Interviewer: A lysine sits at the tip of a hairpin in this target, a biotin/lipoyl-containing protein from Achromobacter.

The target sequence is: MDIEVVMPAIGAGTTQGKILQWLKQSGDAVKAGDILAEIETDKAVIELEALDSGVLHRIHVPAGDTEVPVGDVIATLLSEGGAAAEAASPPPAPAAVPADAPAAH

The starting binder is: PPPYRFPRQRIIYSPEYFLRELGRPDPRAERELYLLGDFLRLNGQRVRVERRGGELLIIADIDSEEDADRFYELIEIFAERLRQ

Backbone model:
């Protein structure tokens, strides 16, 4: 089950922000309250906190100069309940996140 | 039903943003940031002043859009006082 991570409300009439950096990658475990990204606004830099625990599934908006309106989906998180159920199934690839599990050990 | 959730964020407020709000250079910007931190705290904001890599920052924990609005409003009030 995917949970949408949205650009948070910033305040002071600011309606958009830029993602400076993602602090998590696709496949990373996330706990509620973890910092997912740094967002630059015209008023300050914002640290975005995860809304729920789970696994970061997909980043829709990469870090860069793209201005993202408040409320737009920027990533998806597989909820820990749904993600745990999928992880309990025999996955087709034991190292399903090849970027995080290179062949060498 | 999904649990009630607040938009949570941590604001990292640097001298650069403060000088932008002030609208003029200020050679005492770090002194003013300490005073701003105290002003924010006395007005109910969850803030601390922290030095990272030689730069003084105000770090604020924000639990709602109303808290964010007030954080920025208080800074505007403080800056207006300095401009006079």
């Amino acid at each position: 089950m995917d949970i949408e991570v949205v650009m948070p409300a910033i305040g002071a009439g600011t309606t958009q922000g830029k993602i400076l950096q993602w602090l998590k990658q696709s496949g990373d475990a996330v706990k509620a309250g973890d910092i997912l990204a740094e967002i630059e606004t015209d008023k300050a830099v914002i640290e975005l906190e995860a809304l729920d625990s789970g696994v970061l599934h997909r980043i829709h908006v990469p870090a860069g100069d793209t201005e993202v309106p408040v409320g737009d989906v920027i990533a998806t998180l597989l909820s820990e309940g749904g993600a745990a159920a999928e992880a309990a199934s025999p996955p087709p690839a034991p190292a399903a996140v090849p970027a995080d599990a290179p062949a060498a050990h | 039903p999904p649990p009630y959730r607040f938009p949570r964020q941590r604001i990292i407020y640097s001298p650069e943003y403060f000088l932008r709000e002030l609208g003029r250079p200020d050679p005492r910007a770090e002194r003013e940031l300490y005073l701003l931190g105290d002003f924010l705290r006395l007005n109910g904001q969850r803030v601390r002043v922290e030095r990272r890599g030689g730069e003084l920052l105000i770090i604020a924990d924000i639990d709602s859009e109303e808290d964010a609005d007030r954080f920025y409003e208080l800074i505007e009030i403080f800056a207006e006082r300095l401009r006079q």

How do they meet?

Designer: The binder's first strand pairs with the target strand around Val45 and Glu47. Binder helices flank the hairpin carrying target Lys43, and the binder's N-terminal loop lies near target Leu51 and Asp52. All structures here, and all gains or losses in binding, are computed rather than measured.

Interviewer: What happens with Y4R in that loop and R10H in the first strand?

Designer: Predicted binding is stronger, and this variant becomes the current lead. Tyr4 had no lasting contact, whereas Arg4 rests on target Val6 and hydrogen-bonds to the backbone of target Gly71. His10 keeps the backbone pairing with target Glu47 but trades arginine's salt bridge there for a hydrogen bond to target Glu49. Binder Pro2 and Pro3 also engage target Glu4. Either replacement could be responsible.

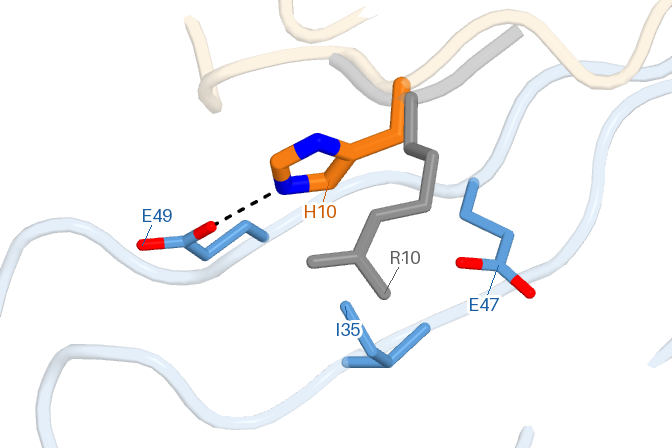
R10H near target Ile35, Glu47 and Glu49, with the old side chain gray, the new one orange and target residues blue. These views use one predicted model apiece and draw its polar contacts as dashes; the text goes by what most predictions agree on, which may be fewer bonds.

Interviewer: And R4E with Y17S, in the first helix?

Designer: It is a far poorer predicted binder. Glu4 loses arginine's contacts, and the neighboring prolines let go of target Glu4, plausibly through charge repulsion. Tyr17 lay across target Asp42, Lys43 and Ala44, while the small serine offers only a hydrogen bond to that lysine's backbone.

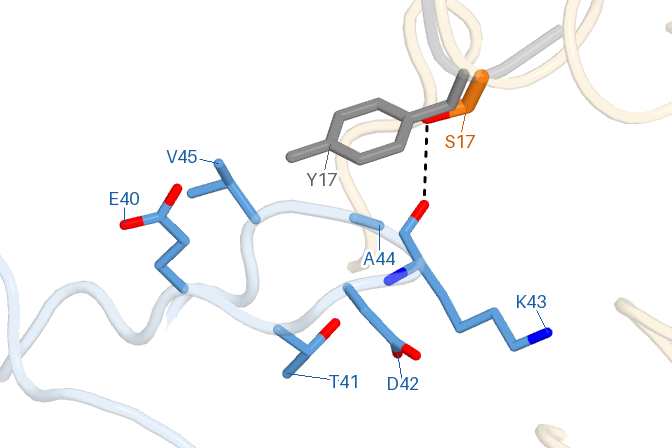
Y17S beside the target stretch from Glu40 to Val45.

Interviewer: How about R5F in the loop and Q9M in the strand?

Designer: This variant is predicted to bind worse. Phe5 reaches target Val5, Ala50 and Leu51 but gives up arginine's salt bridge to target Asp52. Met9 spreads over target Pro8, Ala9, Ile10 and Ile46, without glutamine's hydrogen bond to the Ala9 backbone. Binder Phe6 also leaves target Pro8. The added nonpolar contact apparently does not cover the losses.

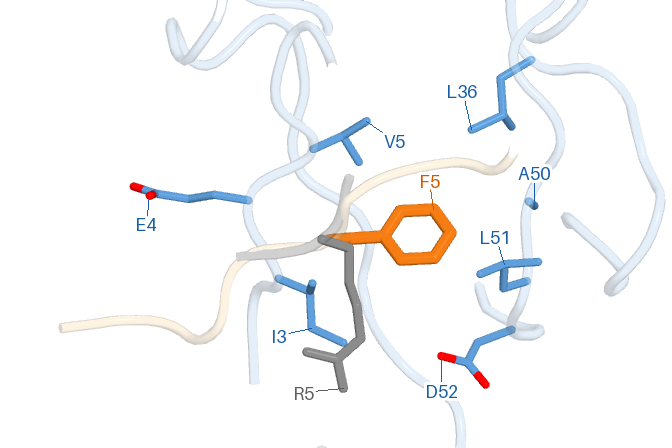
R5F among target Ile3, Val5, Ala50, Leu51 and Asp52.

Interviewer: What about Y17W with A68Y, in the third helix?

Designer: Predicted binding is much weaker, and the binder cannot be placed reliably, so its new contacts are unknown. Tyr17 covered the target hairpin, and Ala68 only grazed target Ile10 and Gly11. Both replacements add bulk, so crowding is a possible cause.

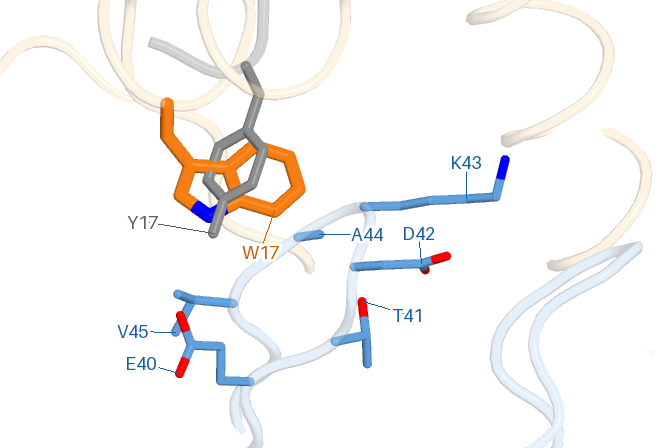
Y17W alongside target Asp42, Lys43 and Ala44.

Interviewer: Suppose we take R5M with R52K, in the binder's second strand.

Designer: That is a better predicted binder, and both replacements enter the current lead. Met5 keeps the backbone hydrogen bonds to target Glu4 and Val6 and lies against target Ala50, Leu51 and Asp52. Arginine's salt bridge to that aspartate goes, and Lys52 drops the one binder Arg52 made with target Glu47. Neither bridge seems essential. Flexible methionine may suit this largely nonpolar patch, though its effect is not isolated.

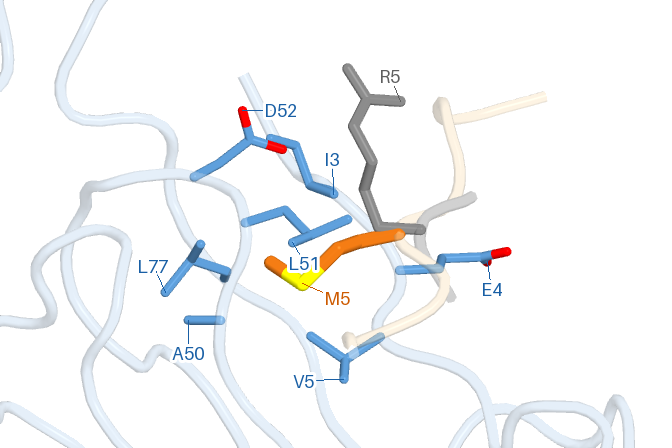
R5M with target Ile3, Val5, Ala50, Leu51 and Asp52.

Interviewer: What do P7Q in the loop and H10R do?

Designer: They make predicted binding far weaker. Pro7 touched target Val5, Pro8 and Leu48, but glutamine retains only the leucine. Arg10 forms a salt bridge where histidine hydrogen-bonded to target Glu49, yet binder Pro3 and Met5 lose their backbone bonds to the target. Proline's rigid ring may be what holds the loop in register.

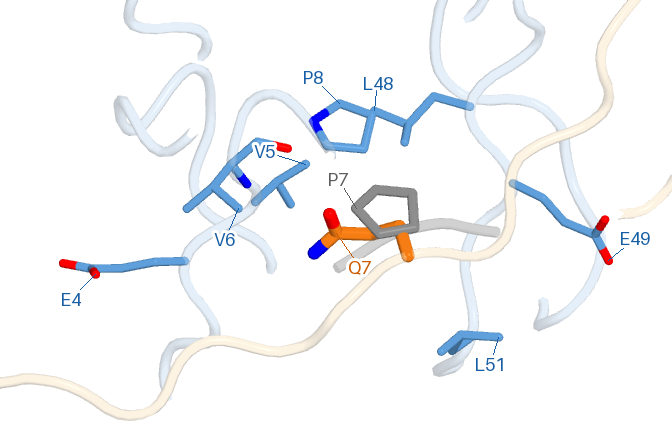
P7Q near target Val5, Pro8 and Leu48.

Interviewer: And R4F with R8N, at the start of the strand?

Designer: The variant is predicted to bind much worse, with no trustworthy arrangement of the complex. In the current lead, Arg4 forms a salt bridge with target Glu4. Arg8 forms one with target Glu49, pairs with its backbone and leans on target Leu51. Removing both positive charges probably costs a lot against such an acidic surface.

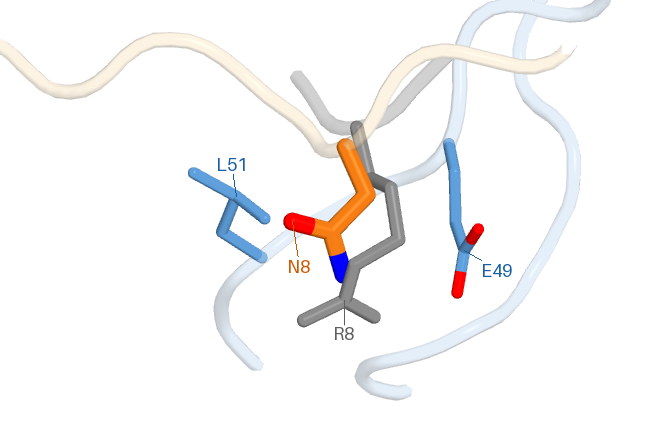
R8N next to target Glu49 and Leu51.

Interviewer: How do M5Q and P7N fare?

Designer: They give a much poorer predicted binder. Gln5 merely brushes the target, losing methionine's packing and backbone bonds. Asn7 adds a hydrogen bond to the backbone of target Glu49 but leaves target Val5 and Pro8. Binder Pro2, Pro3 and Phe6 lose contacts too, suggesting that these small polar groups cannot hold the loop down.

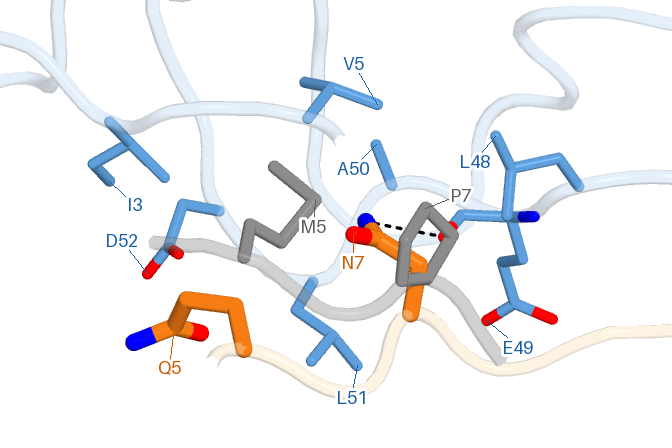
M5Q and P7N near target Val5, Leu48, Glu49 and Leu51.

Interviewer: What about I12V in the strand and Y72D in the third helix?

Designer: Predicted binding is far weaker, and where the binder sits is uncertain. Ile12 paired with the backbone of target Val45 and nestled against that residue and target Glu47. Tyr72 covered target Ala12 and Lys43. Valine is a modest trim, while aspartate swaps a broad ring for a short charged group. I suspect the latter more, but this variant cannot separate them.

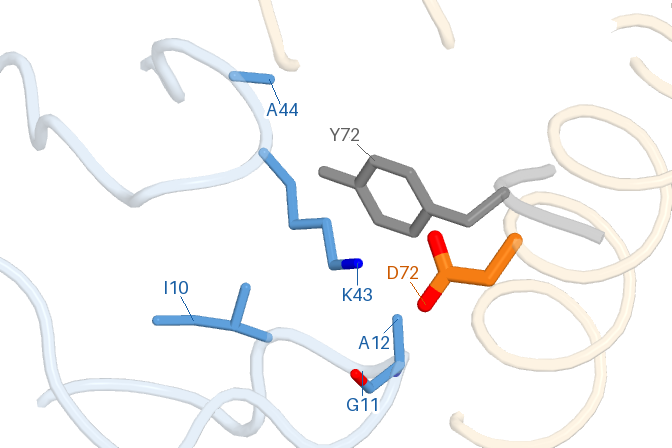
Y72D near target Ala12, Lys43 and Ala44, with the variant overlaid on the earlier design's pose.

Interviewer: And P7F with I12Q?

Designer: This pair is predicted to bind far worse, and no dependable placement emerges. Phenylalanine is nonpolar but lacks the backbone constraint of Pro7, and it may be too large beside target Val5 and Leu48. Glutamine puts a polar group where Ile12 met the hydrophobic target Val45.

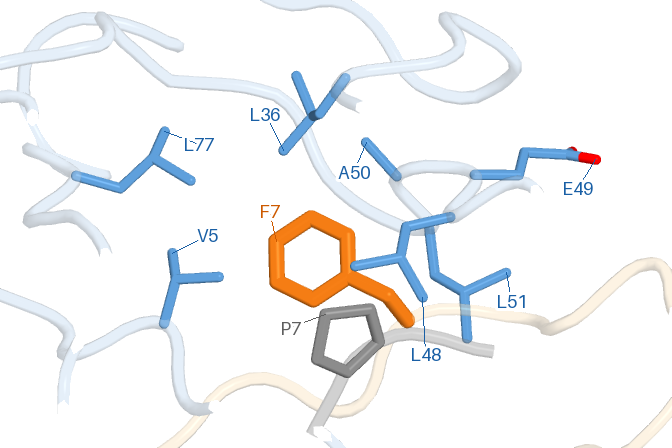
P7F with target Val5, Leu48, Ala50 and Leu51.

Interviewer: What of the strand neighbors I11M and I12N?

Designer: The result is a far poorer predicted binder whose position is unresolved. Ile11 made only glancing contact with target Ala44, Val45 and Ile46, while Ile12 took part in the strand pairing. Branched isoleucines favor strands, and asparagine much less so, so the pairing itself may suffer.

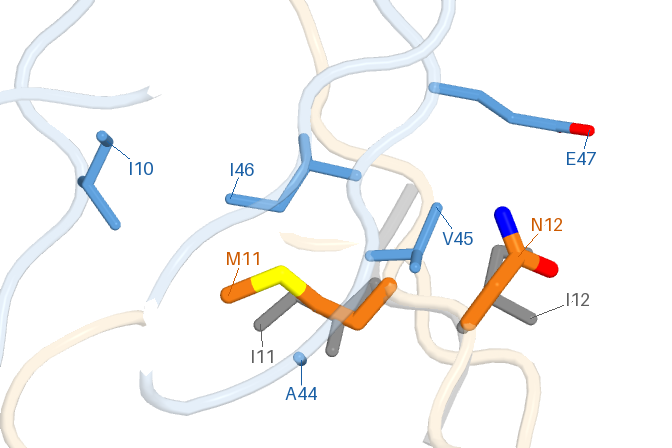
I11M and I12N by target Ala44, Val45, Ile46 and Glu47, superimposed on the earlier design's pose.

Interviewer: How does R4D with M5Y turn out?

Designer: Predicted binding is much weaker. Asp4 holds no stable contact, whereas arginine engaged target Glu4 and Val6. Tyr5 touches only target Ile3, abandoning methionine's backbone bonds and its patch around target Leu51. This echoes the earlier variants with an acid at binder position 4 or a ring at 5.

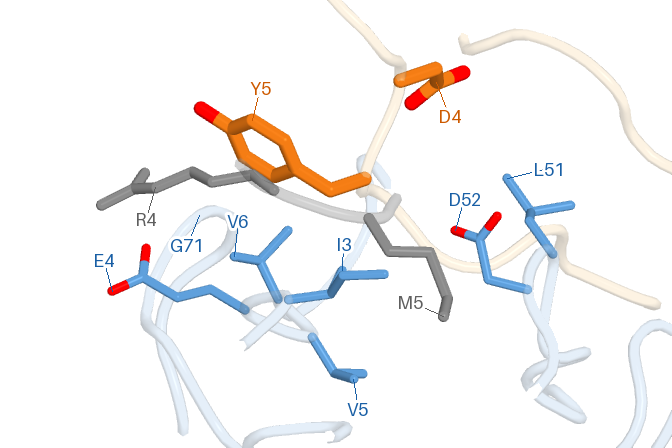
R4D and M5Y near target Ile3, Glu4, Val6 and Leu51.

Interviewer: And F6A in the loop with D69Q in the third helix?

Designer: That variant is predicted to bind much worse. Phe6 covered target Val6, while alanine touches target Pro8 instead. Asp69 accepted a hydrogen bond from the backbone of target Ala12, but Gln69 just skims target Gly11. Binder Met5 also slips off target Asp52. Both the lost ring and the lost bond could matter.

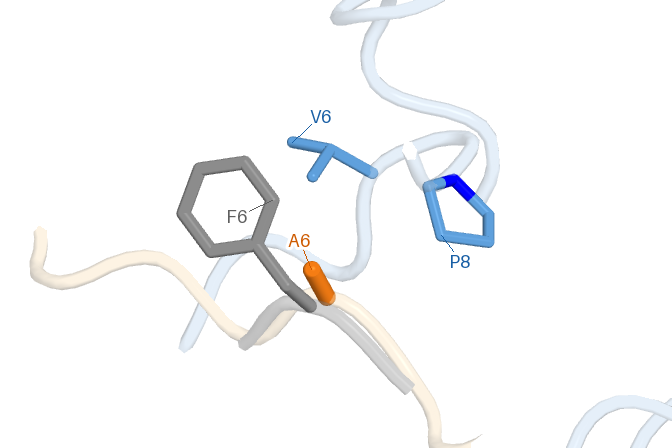
F6A beside target Val6 and Pro8.

Interviewer: What happens with R4I and R8M?

Designer: Predicted binding is far weaker, and the model settles on no convincing complex. These side chains could in principle mimic the arginines' packing on target Val6 and Leu51, but not their salt bridges to target Glu4 and Glu49. I infer that charge matters at one or both positions.

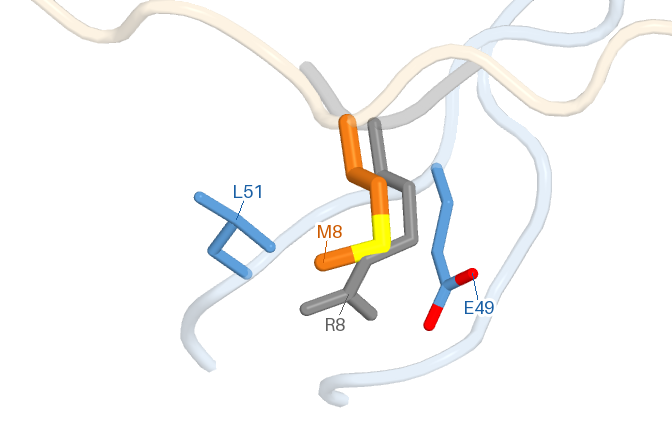
R8M near target Glu49 and Leu51.

Interviewer: How about the loop replacements P2E and P7E?

Designer: They yield a much poorer predicted binder. Glu2 loses proline's contact with target Glu4, and Glu7 only hovers by target Val5 and Leu48, where proline packed. Binder Pro3 and Arg4 disengage as well. Added flexibility and negative charge near target glutamates probably both loosen the loop.

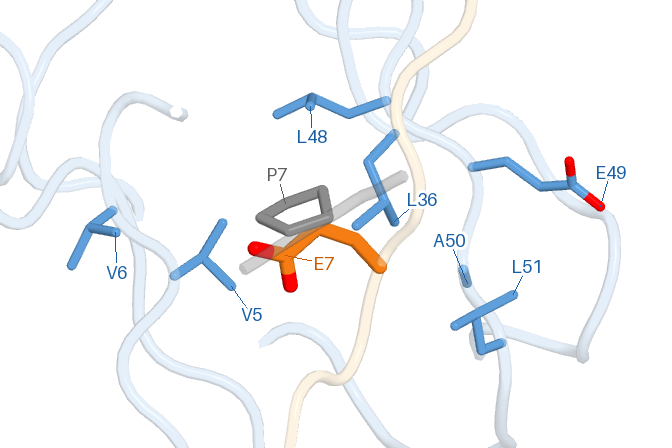
P7E among target Val5, Val6, Leu48 and Glu49.

Interviewer: And Q9F with P15V, in the first helix?

Designer: This variant is predicted to bind better, and both replacements are kept. Gln9 touched target Pro8 and Ile46 and hydrogen-bonded to the backbone of target Ala9. Phe9 gives up that bond but packs against all of these, plus target Ile10 and Leu48. Binder Ile11 also settles onto target Ile46. Neither proline nor valine at 15 makes lasting target contact, so the ring filling a hydrophobic groove is the likelier explanation, though valine could act through the fold.

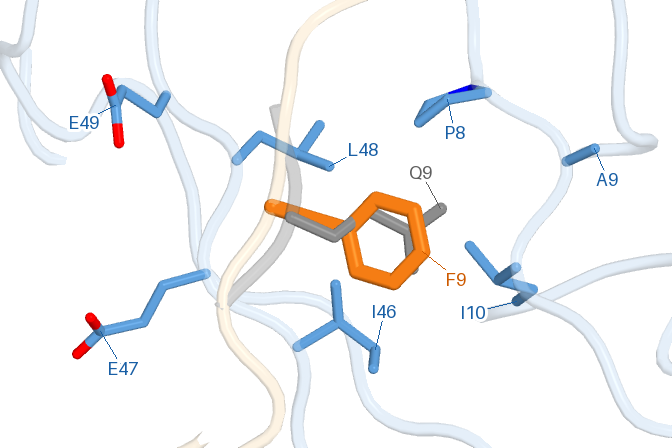
Q9F with target Pro8, Ala9, Ile10, Ile46 and Leu48.

Interviewer: Which design comes out best overall?

Designer: That one, carrying Y4R, R5M, Q9F, R10H, P15V and R52K. Its predicted binding is far stronger than the starting binder's, and its interface is modelled with confidence.

Its sequence is: PPPRMFPRFHIIYSVEYFLRELGRPDPRAERELYLLGDFLRLNGQRVRVERKGGELLIIADIDSEEDADRFYELIEIFAERLRQ

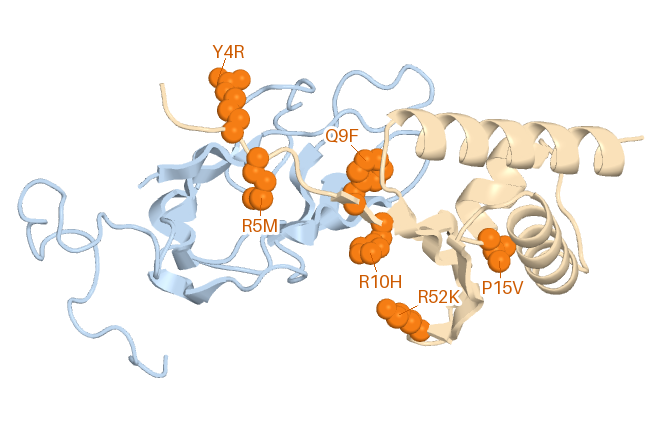
The final complex, with the target pale blue, the binder pale orange and side chains that differ from the start as orange spheres.

Interviewer: So what does this target want from a binder?

Designer: The predictions favor backbone pairing along target Glu4 and Val6, and along target Val45, Glu47 and Glu49. On the binder, they favor arginines at 4 and 8 facing glutamates, histidine at 10 beside target Glu49, and prolines at 2 and 7 to stiffen the loop. Nonpolar contact comes from flexible Met5 near target Leu51, Phe6 on target Val6, Phe9 in the groove by target Ile46, and isoleucines at 11 and 12. Binder Tyr17 and Tyr72 flank target Lys43, while binder Asp69 bonds to the backbone of target Ala12.

Replacements came in pairs, so each preference is an inference. Still, the predictions argue against acids in the binder's N-terminal loop, rings at 5, replacing Pro7, stripping the charges from 4 and 8, polar residues at 12, and shrinking or enlarging the side chains around the target's lysine hairpin.